The target is the PDZ domain of the mouse serine protease HTRA4.

Target sequence: KAPLQKKYLGLRMLPLTLNLLQEMKRQDPEFPDVSSGVFVYEVIQGSAAASSGLRDHDVIVSINGQPVTTTTDVIEAVKDNDFLSIIVLRGSQ

Starting nanobody, numbered sequentially rather than by an antibody scheme: QVQLVESGGALVQPGGSLRLSCAASGRTDGIILMRWYRQAPGKEREWVAYIWLGIGSILYEDSVKGRFTISRDDARNTVYLQMNSLKPEDTAVYYCAAIYIEGDGDYNYWGQGTQVTVSS

All structures and binding changes described here are computational predictions, and none has been checked by experiment.

## Trial 1: D106E

The starting nanobody is the first reference. Its D106, in CDR3, sits against target T17 and N19 and hydrogen-bonds to both. With D106E, computed binding goes down, and the variant has no reliable pose. Since the charge is unchanged, the extra methylene probably carries the carboxylate past its partners.

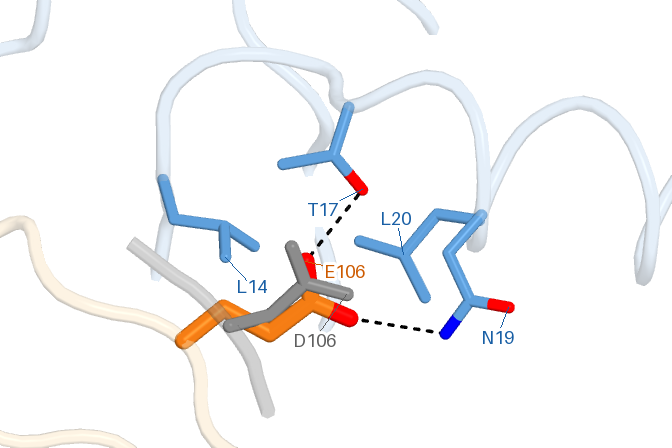
D106E near target L14, T17, N19 and L20, with the old side chain in gray, the new one in orange and target residues in blue. Throughout, dashed lines are the polar contacts of just the one model drawn; the text counts only contacts that most of the models share.

## Trial 2: D104V

D104V puts a branched hydrophobic residue in place of a CDR3 aspartate that rests on target P15. Predicted affinity is lower. The complex is too uncertain to show what the valine touches, but the result suggests that this spot needs more than a nonpolar neighbor for the proline.

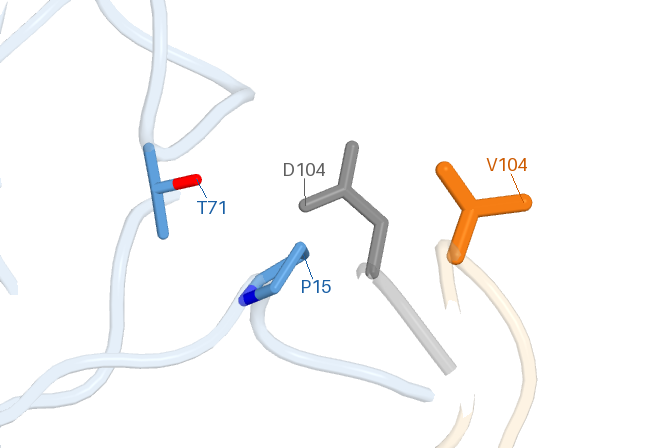
D104V with target P15 and T71.

## Trial 3: R35Y

Binder R35, in CDR1, forms a salt bridge with E23 on a target helix. Changing it to tyrosine lowers computed binding and leaves the binder's placement unclear. Tyrosine can donate a hydrogen bond but has no positive charge, so losing the ion pair is the likely cost.

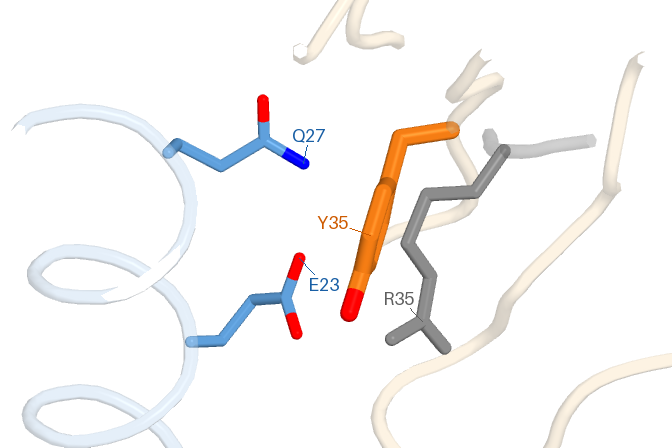
R35Y beside target E23 and Q27.

## Trial 4: W52F

W52F shrinks a CDR2 aromatic that lies against target M24, F39 and H57 and hydrogen-bonds to Q27. The variant has lower predicted affinity and no dependable pose. Phenylalanine covers less surface and lacks the indole NH, and either difference could matter.

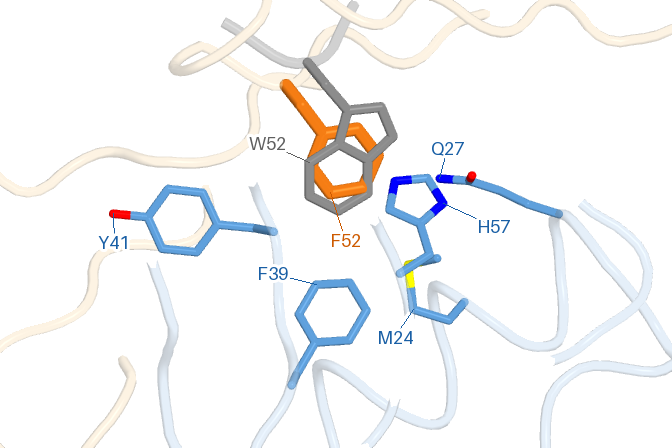
W52F among target M24, Q27, F39, Y41 and H57.

## Trial 5: I99M

In CDR3, I99 contacts L20 and E23 of the target helix. When it becomes methionine, computed binding goes down, so the starting design remains the reference. The new contacts cannot be read with confidence. A compact, branched side chain may fit the helix better than a longer, flexible one.

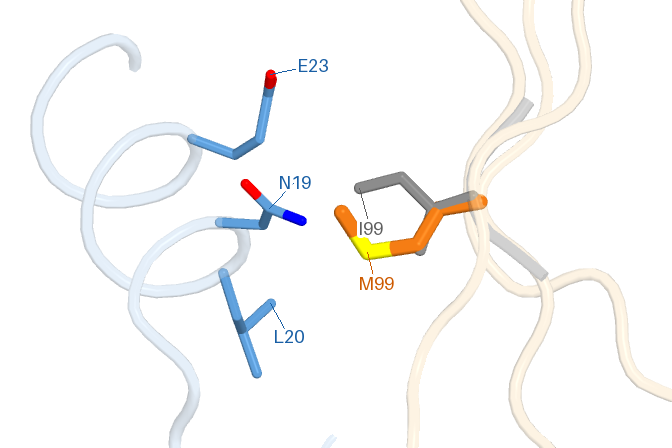
I99M next to target N19, L20 and E23.

## Trial 6: G105Y

G105Y adds an aromatic ring at a CDR3 glycine that only grazes target L14. Predicted affinity is higher, and this variant becomes the reference. The tyrosine also makes just a glancing contact with L14, so direct contacts do not explain the gain. Replacing glycine might help by restricting the loop's flexibility.

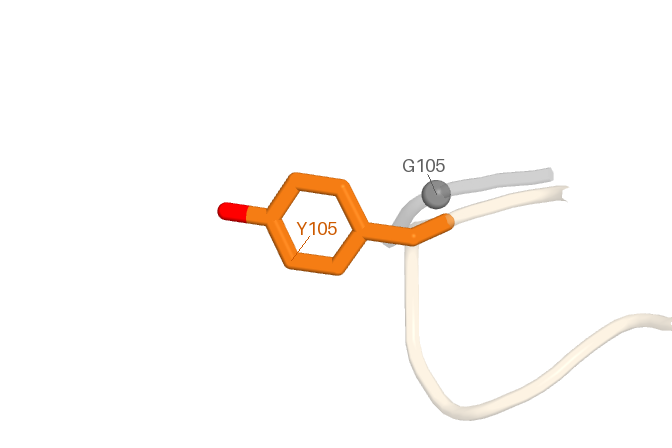
G105Y, with no target residue near enough to be drawn.

## Trial 7: D104Y

In the new reference, binder D104 still rests on target P15 and also hydrogen-bonds to T71. Tyrosine in its place sends computed binding sharply down, with no trustworthy pose. Together with the valine result, this suggests a preference for a small, polar, acidic side chain.

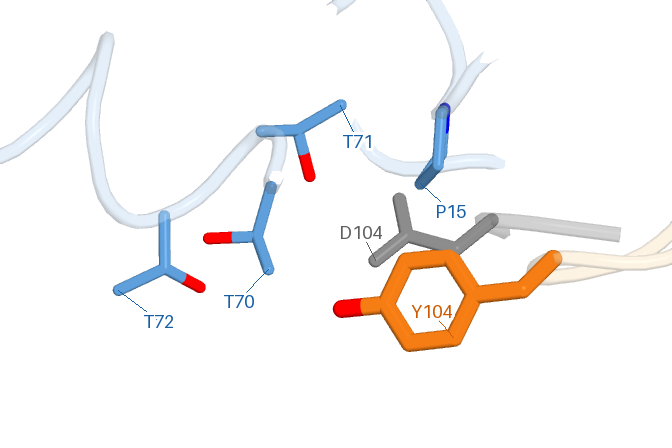
D104Y with target P15, T70, T71 and T72.

## Trial 8: I101G

I101G removes the CDR3 side chain that leans on L14, in a target strand. Predicted affinity is much lower, and the binding geometry becomes uncertain. Glycine probably gives up a useful hydrophobic contact and may loosen the loop as well.

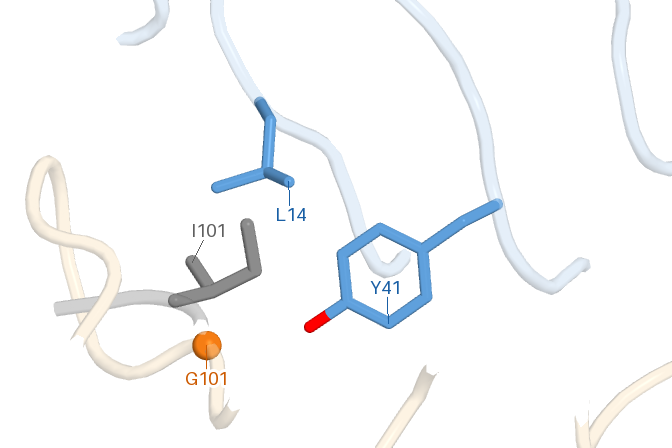
I101G beside target L14 and Y41.

## Trial 9: S57K

Binder S57, in CDR2, has no consistent contact with the target, and here it becomes lysine. Computed binding goes up by a large margin, so the reference now carries S57K + G105Y.

The lysine lies along target Q93 and hydrogen-bonds to its backbone. Elsewhere, binder L33 picks up target E23 and binder W52 picks up target L20, while binder D106 loses its hydrogen bond to N19. Lysine's length plausibly lets it reach a partner that serine cannot, though the added helix packing may share the credit.

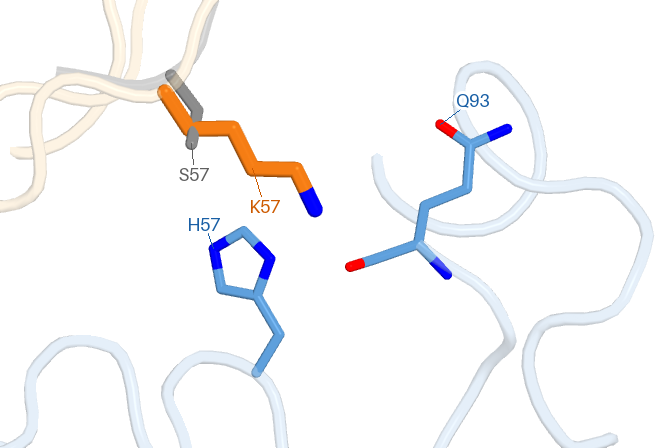
S57K with target H57 and Q93.

## Trial 10: D104K

D104K reverses the charge of the binder residue that touches target P15 and hydrogen-bonds to T71. The result is far lower predicted affinity.

The lysine finds no lasting partner, and the nanobody shifts. Binder W52 loses its packing and hydrogen bond with target Q27, and binder I55 leaves target D56. In exchange, binder W52 meets target Y41, I101 meets target T17, and D106 gains a backbone hydrogen bond with target N19. Valine, tyrosine and lysine all fall short of aspartate, which may help hold the whole interface in register.

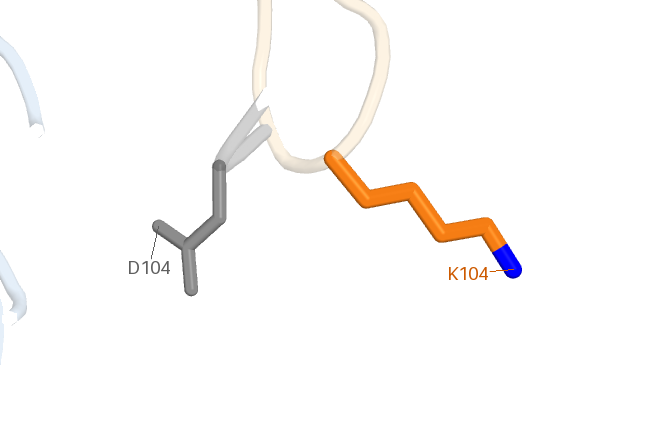
D104K, with the old binder laid onto the new pose and no target residue close enough to be drawn.

## Trial 11: G54R + K57S

This pair puts arginine at a CDR2 glycine that hardly reaches target E42, and returns binder K57, the partner of target Q93, to serine. Predicted affinity is higher, making G54R + G105Y the reference.

R54 forms a salt bridge with target E42 and packs against R12, Y41 and E42, despite the nearby positive charge of R12. S57 again has no regular partner, and packing is lost between binder R35 and target E23 and between binder W52 and target F39. This design differs from that of trial 6 only by G54R, so the arginine accounts for the gain over that design. Its ion pair and packing apparently outweigh any repulsion. R54 and K57 are not tested together.

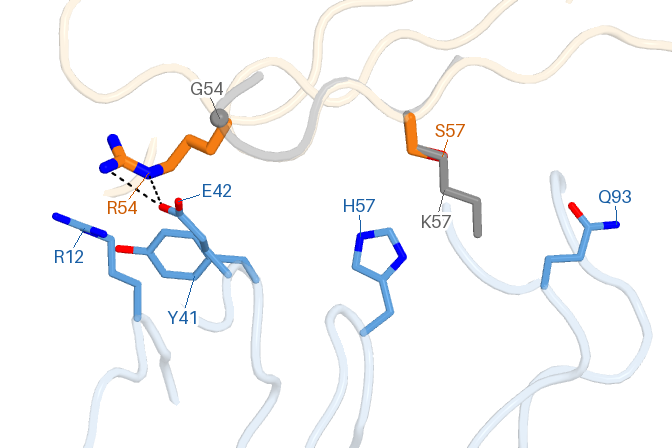
G54R + K57S with target R12, Y41, E42, H57 and Q93.

## Trial 12: I55L

Binder I55, in CDR2, now fits against target E42, D56 and H57. Swapping it for its isomer leucine brings computed binding down steeply. Of those partners, leucine keeps only D56. Binder W47 also loses target Q27 and binder W52 loses target L20, although R35 regains its packing on target E23. With size and hydrophobicity nearly unchanged, the position of the branch seems to be what counts.

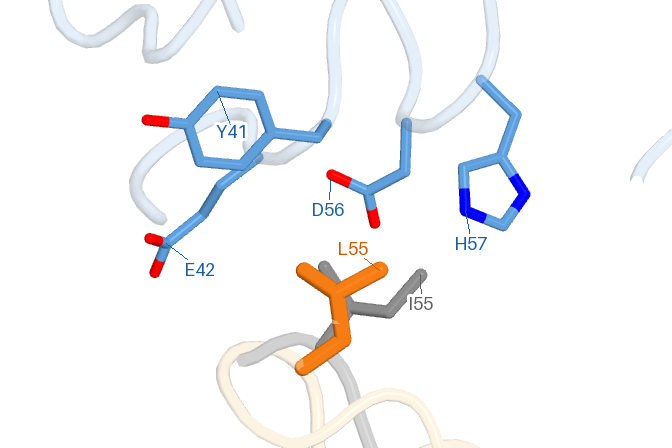
I55L among target Y41, E42, D56 and H57.

## Trial 13: W52F + I55S

Both mutations trim CDR2. In the reference, W52 contacts target L20, M24, Q27 and H57, with a hydrogen bond to Q27, and I55 contacts target E42, D56 and H57. Predicted affinity is much lower, and no convincing pose emerges. Lost packing is a reasonable guess. W52F is unfavorable alone in trial 4, but the share due to I55S cannot be separated.

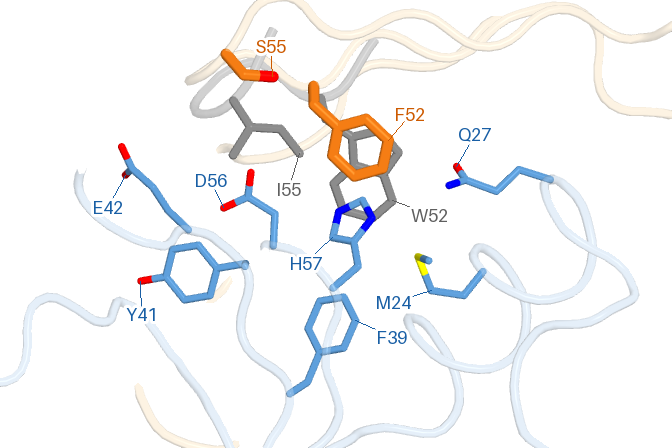
W52F + I55S laid onto the earlier design's pose, with target M24, Q27, F39, Y41, E42, D56 and H57.

## Trial 14: I55Q + D106L

I55Q makes the binder's contact with target E42, D56 and H57 polar. D106L replaces the carboxylate that hydrogen-bonds to target T17 and sits against N19. Computed binding drops a long way, and the complex is poorly defined. Each mutation plausibly puts the wrong polarity at its site, but either could be responsible for most of the loss.

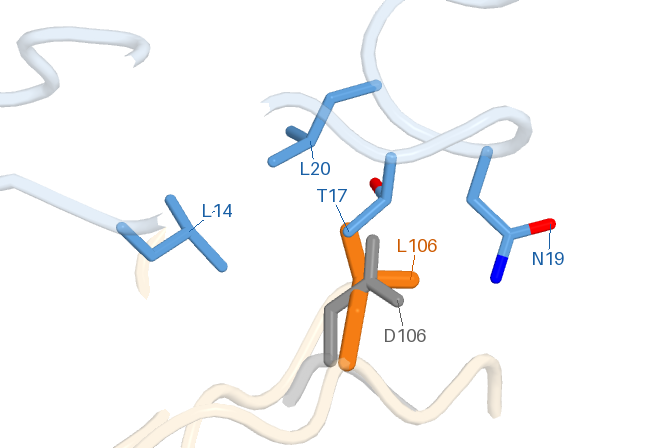
D106L in the variant laid onto the earlier design's pose, with target L14, T17, N19 and L20.

## Trial 15: R35H

R35H places histidine at the binder's salt bridge to target E23. Predicted affinity is far lower, with no firm pose to inspect. Histidine is shorter than arginine and mostly uncharged at neutral pH. As with tyrosine, the simplest reading is that E23 needs a positive partner that can reach it.

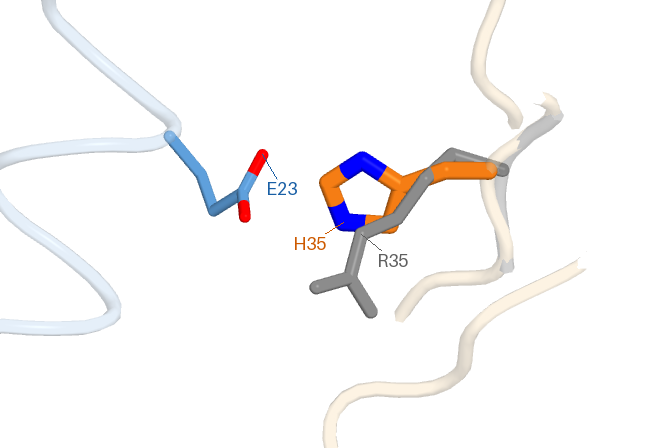
R35H laid onto the earlier design's pose, with target E23.

## Trial 16: R54I

Binder R54 lies across target R12, Y41 and E42 and pairs with the charge of E42. With isoleucine there, computed binding goes down heavily, and the nanobody cannot be placed reliably. A short, branched hydrocarbon cannot form the salt bridge and probably suits this charged patch poorly.

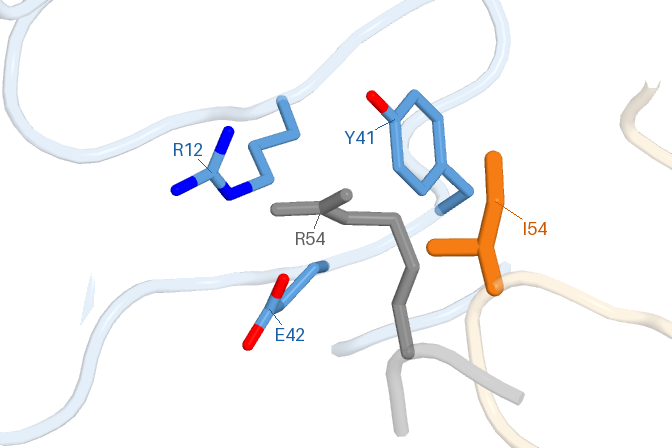
R54I with target R12, Y41 and E42.

## Trial 17: R54L

R54L sets leucine against the same target residues, R12, Y41 and E42. Once more, predicted affinity is much lower and the pose is unresolved. Leucine branches farther from the backbone than isoleucine, so the missing charge and reach look a better explanation than branching. Removing the like charge beside R12 evidently does not compensate.

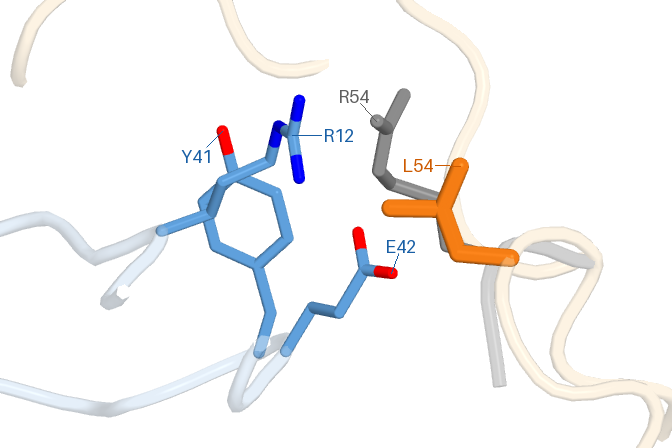
R54L laid onto the earlier design's pose, with target R12, Y41 and E42.

## Trial 18: R54G + N108D

R54G removes the binder side chain that spans target R12, Y41 and E42, while N108D adds a negative charge to a CDR3 residue that only brushes target N19. Computed binding falls far below that of the reference.

G54 scarcely reaches E42, and D108 stays at the margin of N19. Packing on the target helix also thins, as binder L33, Y37 and W47 lose it with E23, R26 and Q27, respectively. The other results at position 54 make the lost arginine the likely cause, though N108D is not tested alone.

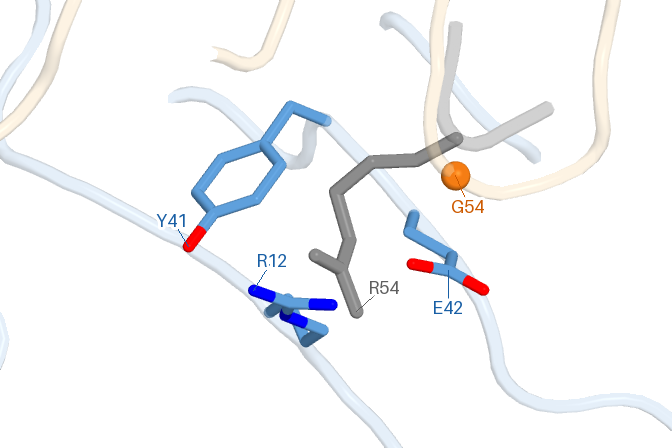
R54G with target R12, Y41 and E42.

## The best design and what the target wants

The best design in the series is that of trial 11, which carries G54R + G105Y. Its predicted affinity is far higher than that of the start, and its interface is modelled with confidence.

Final sequence: QVQLVESGGALVQPGGSLRLSCAASGRTDGIILMRWYRQAPGKEREWVAYIWLRIGSILYEDSVKGRFTISRDDARNTVYLQMNSLKPEDTAVYYCAAIYIEGDYDYNYWGQGTQVTVSS

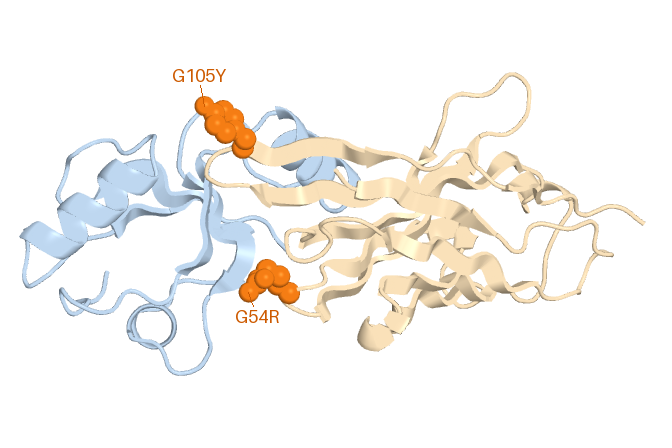
The whole final complex, with the target in pale blue, the binder in pale orange and the side chains that differ from the start as orange spheres.

Along the target helix, the predictions favor a long, positive side chain at binder position 35 to pair with E23, which also takes hydrogen bonds from binder Y37 and Y50. They favor tryptophan at 52, covering target L20, M24 and H57 and hydrogen-bonding to Q27, and isoleucine at 99 against target N19 and L20.

On the target's strands, they favor arginine at binder position 54 for the salt bridge to E42, isoleucine at 55 against target E42, D56 and H57, and a hydrophobic side chain at 101 over target L14 and Y41. Short aspartates suit binder positions 104 and 106, where they hydrogen-bond to target T71 and T17. Tyrosine is preferred to glycine at 105, for reasons the contacts leave open. Lysine at 57 raises computed binding when position 54 is glycine, but the best design does without it.

The predictions argue against removing the positive charge at 35 or 54, making 104 hydrophobic, bulky or positive, and cutting back the side chains at 52 or 101. Conservative swaps also deserve caution, since D106E, I99M and I55L all keep the general chemistry and still lower predicted affinity.